Engineer: The target is Importin 13, with this sequence: MSPLTPPLGVLACSLQTELLPHCGDIPRVGQVVQEDGKLLLQAVLEAIGGQSSRSLMDQFADVLFSLNKHCFALLTVWLKEVLQPPGFPSSRVSAEQKETFSQQILRERVNKRRVKEIVKEFTLLCRGLHGTEYAAEY

The starting design is an antibody Fv: VH: EVQLVQSGAEVKKPGASVKVSCKASGYTFTSYYIYWVRQAPGQGLEWIGEIDIGDDEKNFNEKFKSRATLTVDTSTSTAYLELSSLRSEDTAVYYCARSFDDFYWGQGTLVTVSS VL: DIQMTQSPSSLSASVGDRVTITCKASQNIDSSLAWFQQKPGKAPKGLIRSAYILQSGVPSRFSGSGSGTDFTLTISSLQPEDFATYYCQQSDSSVMTFGQGTKVEIK

A model of the two together, with the target as the first chain:
């Protein structure tokens, strides 16, 4: 039920940045997503707001961190565009919470642990689990 | 509920190594970081480093990076700090802690380094 | 490393007093700050995370505020069990750091 597998998400983002000037070594696993990183971002956020396994949170954080590292200027625009619609990625998050999430992600250029924390908190907000006993499962 | 239980006190000679264990229960071990902190007698808290249990990523205070090793055994939900080349100034209580949302701390492990 | 400076180093107060402790970061840490309480001979206890979020089971007389570089822990009405040392900690950097501590003593 996950819209993305972690290896595919990481591979797709790295391929986009490596087609421009620099190559990294990204193992190719499963379906290659060869479209722009905006579709990847949308799929990750949809998974955060949906029913995807909590075990995928680190992989979602890795995708966001990689997009921020390799696609920063584009990510700035993509976050605004993808999060603009009301009710996406969840009806439980306000426009203010989405803006806070965007600014927190964009600020974190080197600290991957912080990106993981930001993603986990946003996931809990999207799923109505923030401050509940179920938060410990994430 | 959430508990972190550490191994017992240790007495070591300078130059030796010590390995402190931290057994976690009451939560999904692989979904959190464990970090390590020490406190010398009469002093404040000093962060040593952390490990992401889920992907084995680690961060260290540079002061300890060459001497500290962080490992985990997911089958027993146990994290370990090993500190090598011990000196008298390494005498401290060593704590493990789970971070992320609410913080939970182990009871501490006194390590005494004396000649 | 991000330096965390607490003020005051110690204070004396009476039961019922409003107590304010500050923590200053050497650079912007947004709201990536936690507060801990430690009693003699005991492990630290989490009070507040993300500058203002109370940990489960922490009394509502504790509150945190601030963002950027300046942060405050407030105890609205000091109780006998609140005499302890308090530490702030930043988690913005991949290398976490603590403030030096503030000891709250009985006047």
């Amino acid at each position: 039920m996950s819209p993305l597998t972690p290896p595919l998400g990481v591979l797709a983002c790295s391929l986009q940045t490596e087609l421009l000037p620099h190559c990294g070594d990204i193992p190719r696993v499963g379906q290659v997503v060869q479209e722009d990183g905006k579709l990847l971002l949308q799929a990750v956020l949809e998974a955060i707001g949906g029913q995807s396994s909590r075990s995928l949170m680190d992989q979602f954080a890795d995708v966001l961190f990689s997009l921020n590292k390799h696609c920063f200027a584009l990510l700035t625009v993509w976050l605004k565009e993808v999060l603009q619609p009301p009710g996406f990625p969840s009806s439980r998050v306000s426009a203010e919470q989405k803006e806070t999430f965007s600014q927190q992600i964009l600020r974190e250029r080197v600290n991957k642990r912080r990106v993981k924390e930001i993603v986990k908190e946003f996931t809990l907000l999207c799923r109505g689990l923030h401050g509940t006993e179920y938060a410990a499962e994430y | 509920e959430v508990q972190l239980v550490q191994s017992g006190a240790e007495v070591k000679k300078p130059g030796a190594s010590v390995k402190v264990s931290c057994k976690a229960s009451g939560y999904t071990f692989t979904s959190y970081y464990i970090y390590w902190v020490r406190q010398a007698p009469g002093q404040g808290l000093e962060w040593i480093g952390e490990i992401d249990i889920g992907d084995d990523e680690k961060n260290f205070n540079e002061k300890f990076k060459s001497r500290a090793t962080l490992t985990v055994d997911t089958s027993t939900s146990t994290a370990y700090l090993e500190l090598s080349s011990l000196r008298s100034e390494d005498t401290a209580v060593y704590y493990c802690a789970r971070s992320f949302d609410d913080f939970y701390w182990g009871q501490g492990t006194l390590v005494t380094v004396s000649s | 490393d991000i330096q965390m400076t607490q003020s005051p180093s110690s204070l004396s107060a009476s039961v019922g007093d409003r107590v304010t402790i500050t923590c200053k970061a050497s650079q912007n840490i947004d709201s990536s700050l936690a507060w801990f309480q430690q009693k003699p001979g005991k492990a630290p206890k989490g009070l507040i995370r993300s500058a203002y979020i109370l940990q489960s089971g922490v009394p509502s007389r504790f509150s945190g505020s601030g963002s950027g570089t300046d942060f405050t822990l407030t105890i609205s009405s000091l109780q006998p069990e609140d005499f302890a040392t308090y530490y702030c900690q930043q988690s913005d950097s991949s290398v976490m750091t603590f403030g030096q501590g503030t000891k709250v003593e009985i006047k």

How does it sit on the target?

Analyst: It has no reliably predicted placement. Structures and outcomes here are computed, not measured, with each change's effect inferred from the modelled interface. H: and L: mark the binder's heavy and light chains, and residues without a prefix belong to the target. Numbering runs sequentially along each chain, not by an antibody scheme. Each step is compared with the best design so far, the reference.

Engineer: The first step makes H:S31→D in CDR-H1 and L:S94→L in CDR-L3, where neither serine has a dependable contact. What happens?

Analyst: Predicted binding is greatly improved, and both changes enter the reference. H:D31 lies against R54 and L:L94 against N111, with backbone hydrogen bonds to R54 and R113 respectively. An acid near arginine and a larger packing surface could both help, but their shares cannot be separated.

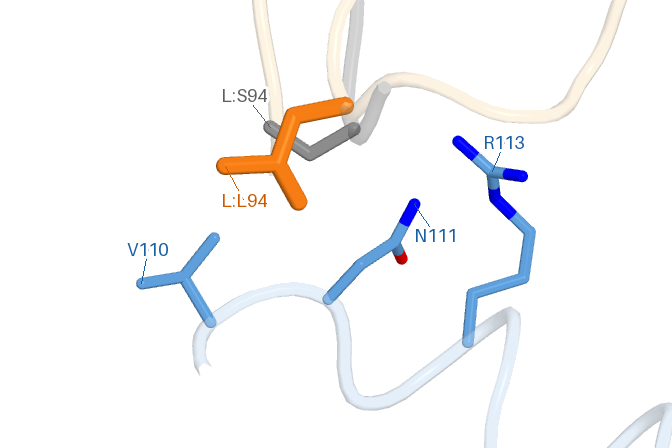
L:S94→L beside V110, N111 and R113, with the old side chain gray, the new one orange and target residues blue. Throughout, dashed lines are the polar contacts of just the one model drawn; the text counts only contacts that most of the models share.

Engineer: H:D55 in CDR-H2 forms a salt bridge with K116, and L:S50 in CDR-L2 grazes E121. What about H:D55→E with L:S50→N?

Analyst: Predicted affinity falls sharply. The glutamate bridges K112 and K116 but also approaches D58 and D62, while the asparagine only brushes R114, E117 and E121. Repulsion from the target's acids may outweigh the extra bridge.

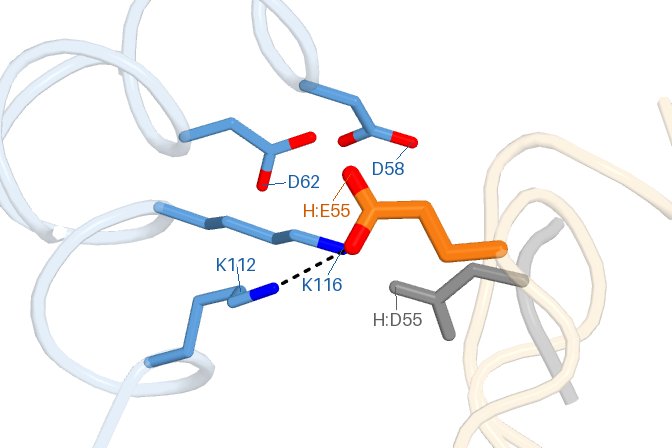
H:D55→E among D58, D62, K112 and K116.

Engineer: And H:Y27→H with L:N28→D? The CDR-H1 tyrosine has no consistent contact, and the CDR-L1 asparagine's backbone hydrogen-bonds to R107.

Analyst: Predicted binding is essentially unchanged, so neither is kept. L:D28 retains that bond and adds a salt bridge to R107, but L:D30 loses its own. The arginine seems simply to trade partners.

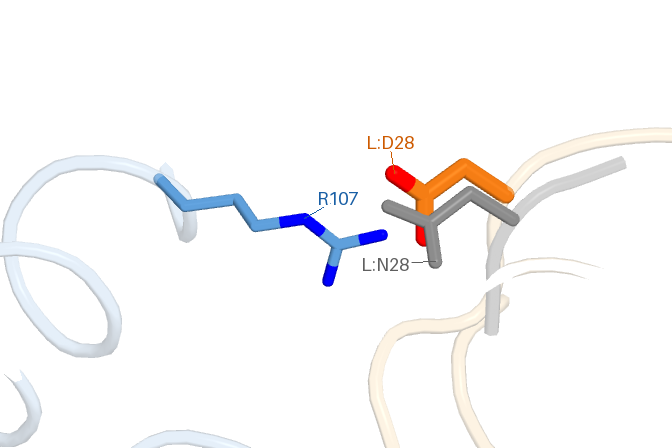
L:N28→D beside R107.

Engineer: H:D52 in CDR-H2 pairs with K116, and the backbone of L:S93 in CDR-L3 bonds to R113. How do H:D52→A and L:S93→T fare?

Analyst: The pair is computed to be strongly unfavorable, leaving no reliable placement. Losing the salt bridge is a plausible cause, though the branched threonine could also disturb its loop.

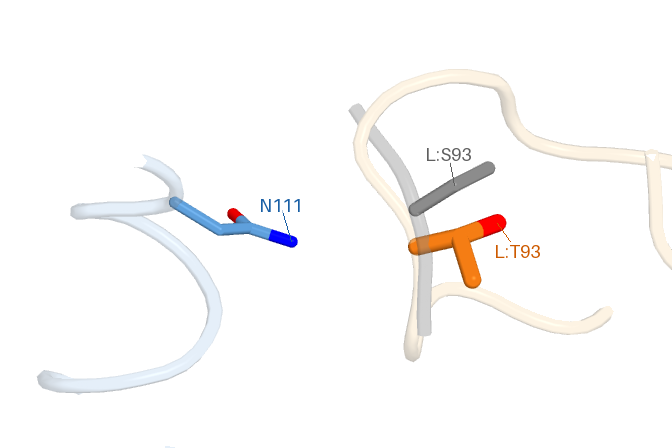
L:S93→T near N111.

Engineer: Next come H:D101→R, L:D30→N, L:S32→L and L:S91→G. H:D101, in CDR-H3, bridges K120 and lies against acidic E133. L:D30 bridges R107, L:S32 hydrogen-bonds to R114, and the L:S91 backbone bonds to R113.

Analyst: Predicted binding is reduced, and the binder shifts. H:R101 pairs with E121 and touches L124, L:L32 rests on R114, and L:G91 keeps the backbone bond. L:N30 only skims R107. The new contacts may not repay the lost bridges, but no single change can be blamed.

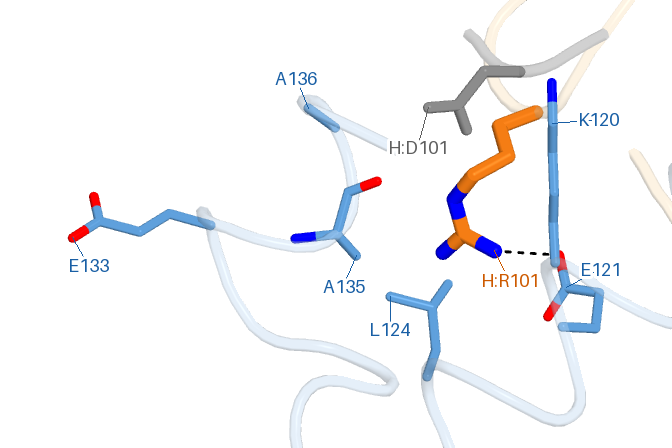
H:D101→R with K120, E121, L124 and E133.

Engineer: What does H:D101→E do alone, at that same spot between K120 and E133?

Analyst: Predicted affinity falls. The glutamate bridges both R54 and K120, yet H:D55 loses its bridge to K116. A local gain may be costing a contact in another loop.

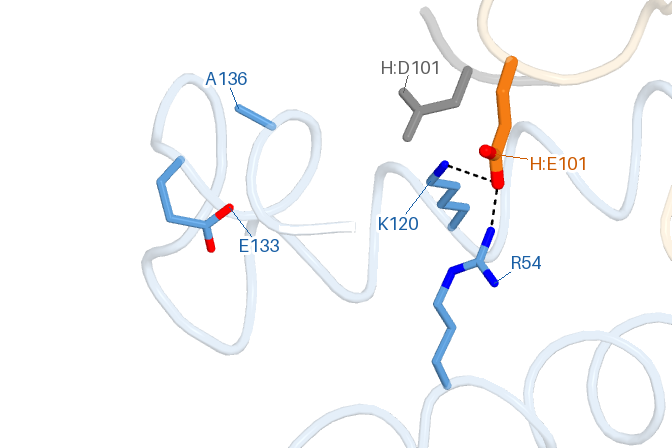
H:D101→E with R54, K120, E133 and A136.

Engineer: Framework residue L:R49 pairs with E121 but sits near the like charge of K120. What follows from L:R49→G?

Analyst: A large fall in predicted affinity, and the model can no longer place the binder with confidence. The arginine's bridge, or its bulk, probably matters more than the repulsion.

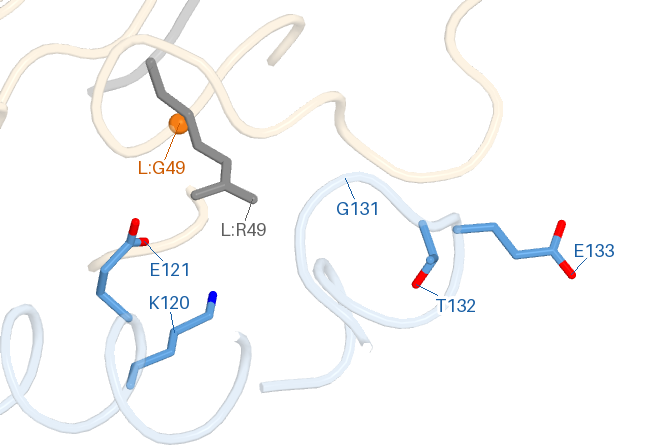
L:R49→G near K120, E121 and the loop from G131 to E133.

Engineer: H:E50 in CDR-H2 lies along R113 and forms a salt bridge with it, while H:D102 in CDR-H3 presses against E133. Suppose we make H:E50→V and H:D102→T.

Analyst: Predicted binding is greatly reduced, with no settled arrangement. Valine cannot balance the charge of R113, which is the likelier problem, although this step does not isolate it.

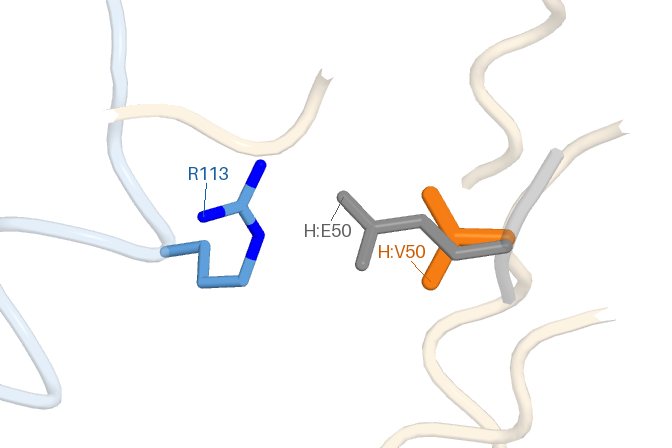
H:E50→V beside R113, with the variant overlaid on the earlier design's pose.

Engineer: What if H:D102→P replaces that acid by E133, and L:N28→Y replaces the asparagine bonded to R107?

Analyst: That is computed to be unfavorable. Proline touches A136, and tyrosine leans on R107 without the backbone bond. H:F100 also loses contact with K116. Those losses, or proline's constraint on the loop, may be responsible.

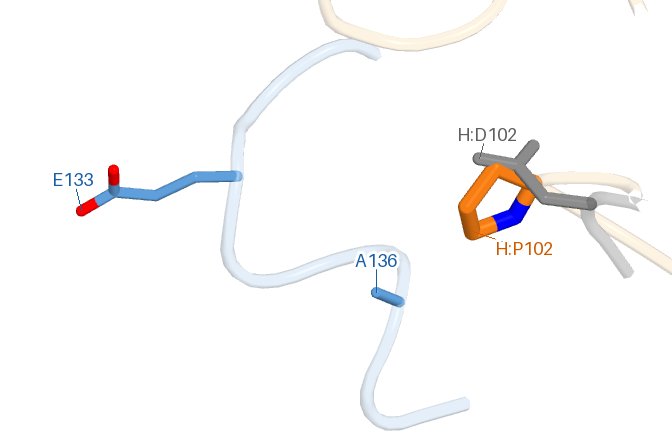
H:D102→P with E133 and A136.

Engineer: Now take H:Y33→V, H:E50→K, H:D101→T and L:D92→Y. H:Y33 touches R113 and hydrogen-bonds to K116, and the three acids bridge R113, K120 and R107 respectively.

Analyst: Predicted binding is reduced. The binder moves, and H:K50 and H:T101 find no lasting partner. H:V33 still touches R113, and L:Y92 meets R114, but H:D52 and H:D55 both lose K116, the former turning to R113. Disruption of this charge network is the likely cost.

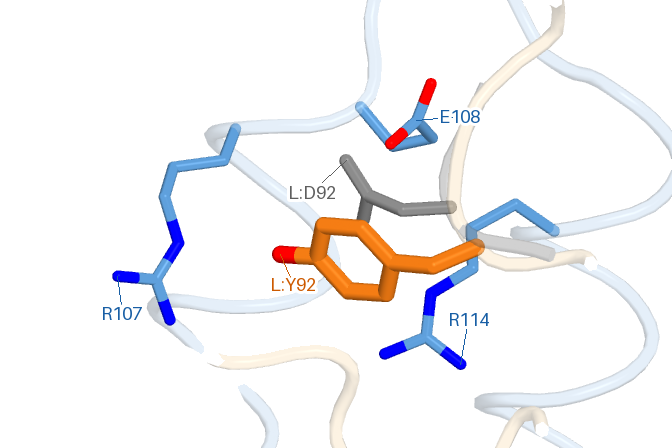
L:D92→Y with R107, E108 and R114.

Engineer: What about the aromatics L:S32→F and L:R49→Y, replacing the partners of R114 and E121?

Analyst: Predicted affinity falls steeply, and no trustworthy placement emerges. Removing L:R49 again may be enough, given the glycine result, though the rings could also crowd the interface.

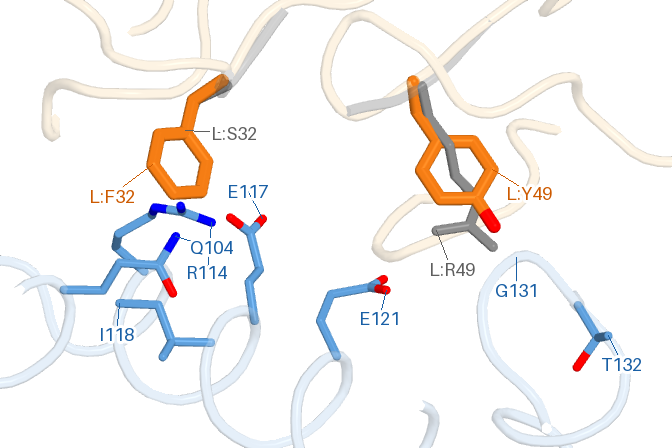
L:R49→Y and L:S32→F near R114, E117, I118 and E121, with the variant overlaid on the earlier design's pose.

Engineer: And L:S32→E alone, putting an acid where serine hydrogen-bonds to R114?

Analyst: It is computed to be strongly unfavorable, and the binder's position becomes uncertain. E117 is also nearby, so a long acidic side chain may be repelled or simply lack room.

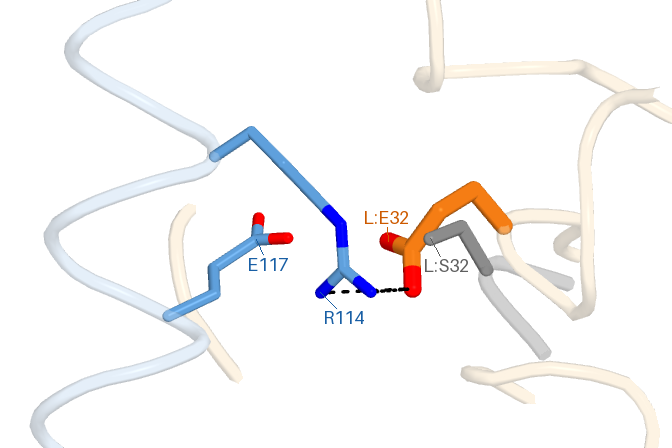
L:S32→E with R114 and E117.

Engineer: L:M96 in CDR-L3 rests against R113. What does L:M96→D give?

Analyst: Predicted binding is greatly reduced, without a dependable pose. R113 already has H:E50 as a partner, so another acid may be a poor exchange for methionine's nonpolar packing.

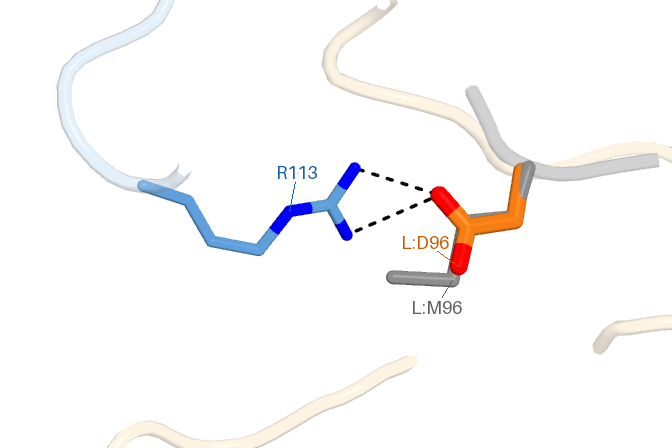
L:M96→D beside R113.

Engineer: L:D92 in CDR-L3 bridges R107, sits near E108 and bonds to N111 through its backbone. What about reversing its charge with L:D92→K?

Analyst: Predicted affinity rises, and the change joins the reference. Lysine pairs with E108 and keeps the N111 bond, although it lies near R107, which loses its bond to L:N28. Pairing with E108 appears to suit this position better.

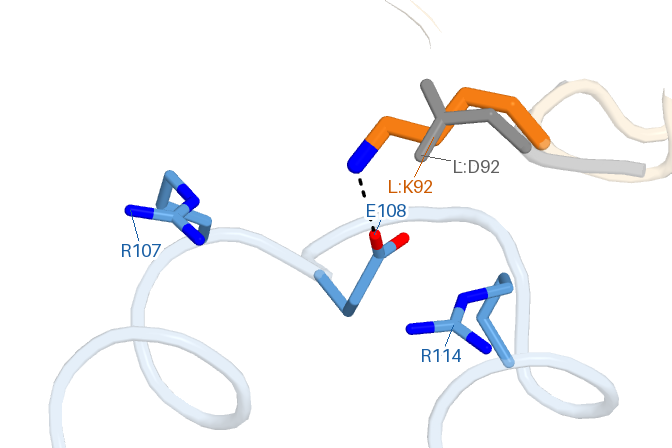
L:D92→K with R107, E108 and R114.

Engineer: H:G54 in CDR-H2 makes no regular contact. How does H:G54→K do?

Analyst: Predicted binding is reduced. The lysine hardly reaches D62, and as the binder shifts, H:D31 loses R54 and H:Y33 loses its hydrogen bond to K116. New contacts elsewhere apparently fail to compensate.

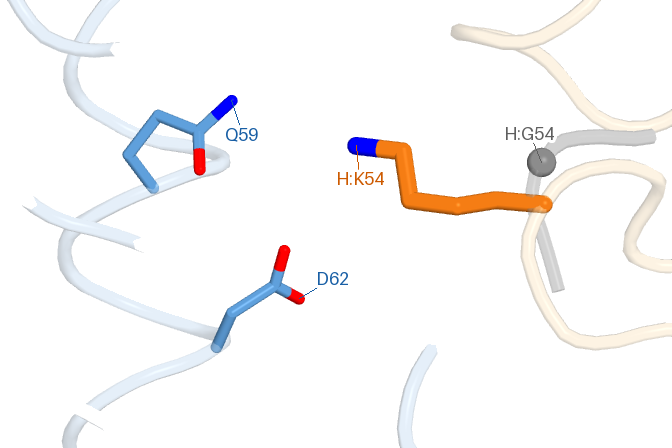
H:G54→K near Q59 and D62, with the old binder overlaid on the new pose.

Engineer: Suppose H:G54→K comes with H:D101→E, H:D102→N and L:S32→A. In the reference, the glycine has no partner, both aspartates lie against E133, H:D101 also contacts Y134, and L:S32 just grazes R114.

Analyst: Predicted binding is improved, and all four are kept. In a shifted pose, H:K54 bridges D58 and bonds to the S55 backbone. H:E101 bridges R54, touches K120 and hydrogen-bonds to Y138. H:N102 brushes A136, and L:A32 fits against R114. Both H:G54→K and H:D101→E are computed to be unfavorable alone, the latter on an earlier reference, so context seems to matter. Less negative charge near E133 may permit the new fit.

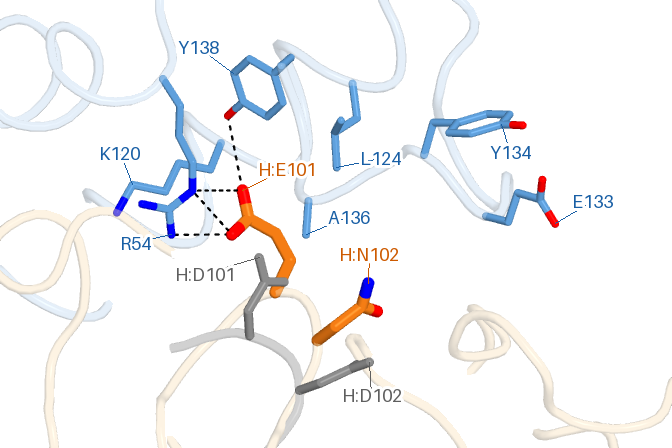
H:D101→E and H:D102→N with R54, K120, E133, A136 and Y138.

Engineer: Which design is best overall?

Analyst: That one, with predicted binding greatly improved over the start. It carries H:S31→D, H:G54→K, H:D101→E, H:D102→N, L:S32→A, L:D92→K and L:S94→L.

Its sequence is: VH: EVQLVQSGAEVKKPGASVKVSCKASGYTFTDYYIYWVRQAPGQGLEWIGEIDIKDDEKNFNEKFKSRATLTVDTSTSTAYLELSSLRSEDTAVYYCARSFENFYWGQGTLVTVSS VL: DIQMTQSPSSLSASVGDRVTITCKASQNIDSALAWFQQKPGKAPKGLIRSAYILQSGVPSRFSGSGSGTDFTLTISSLQPEDFATYYCQQSKSLVMTFGQGTKVEIK

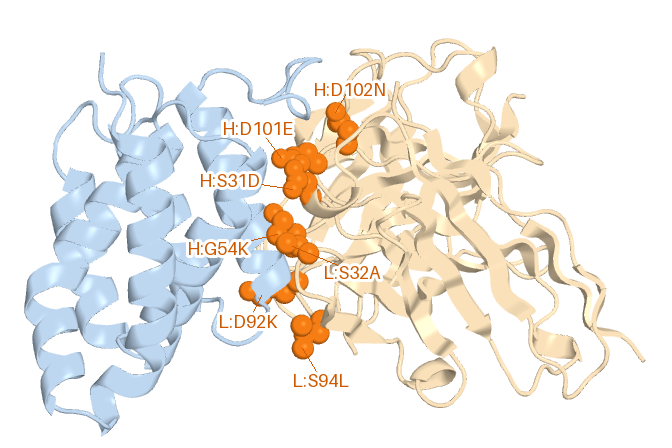
The final complex, with the target pale blue, the binder pale orange and side chains that differ from the start as orange spheres.

Engineer: So what does this target want from a binder?

Analyst: The predictions favor acids facing its basic helix: H:E57 at K112, H:E50 at R113, and H:D52 and H:D55 at K116. They favor surrounding R113 with aromatic H:Y33, nonpolar L:M96 and the CDR-L3 backbone, with L:L94 packing beside it and H:F100 covering E117, K120 and E121. R54 is met by H:D31, H:Y32 and H:E101.

Positive side chains are favored where they reach a target acid: L:R49 at E121, L:K92 at E108 and H:K54 at D58, though H:K54 and H:E101 are supported only as part of their combination. The predictions argue against removing L:R49, putting an acid at L:96 or enlarging L:32. Less directly, since those changes come in groups, they also discourage stripping the acids from R113 and K116.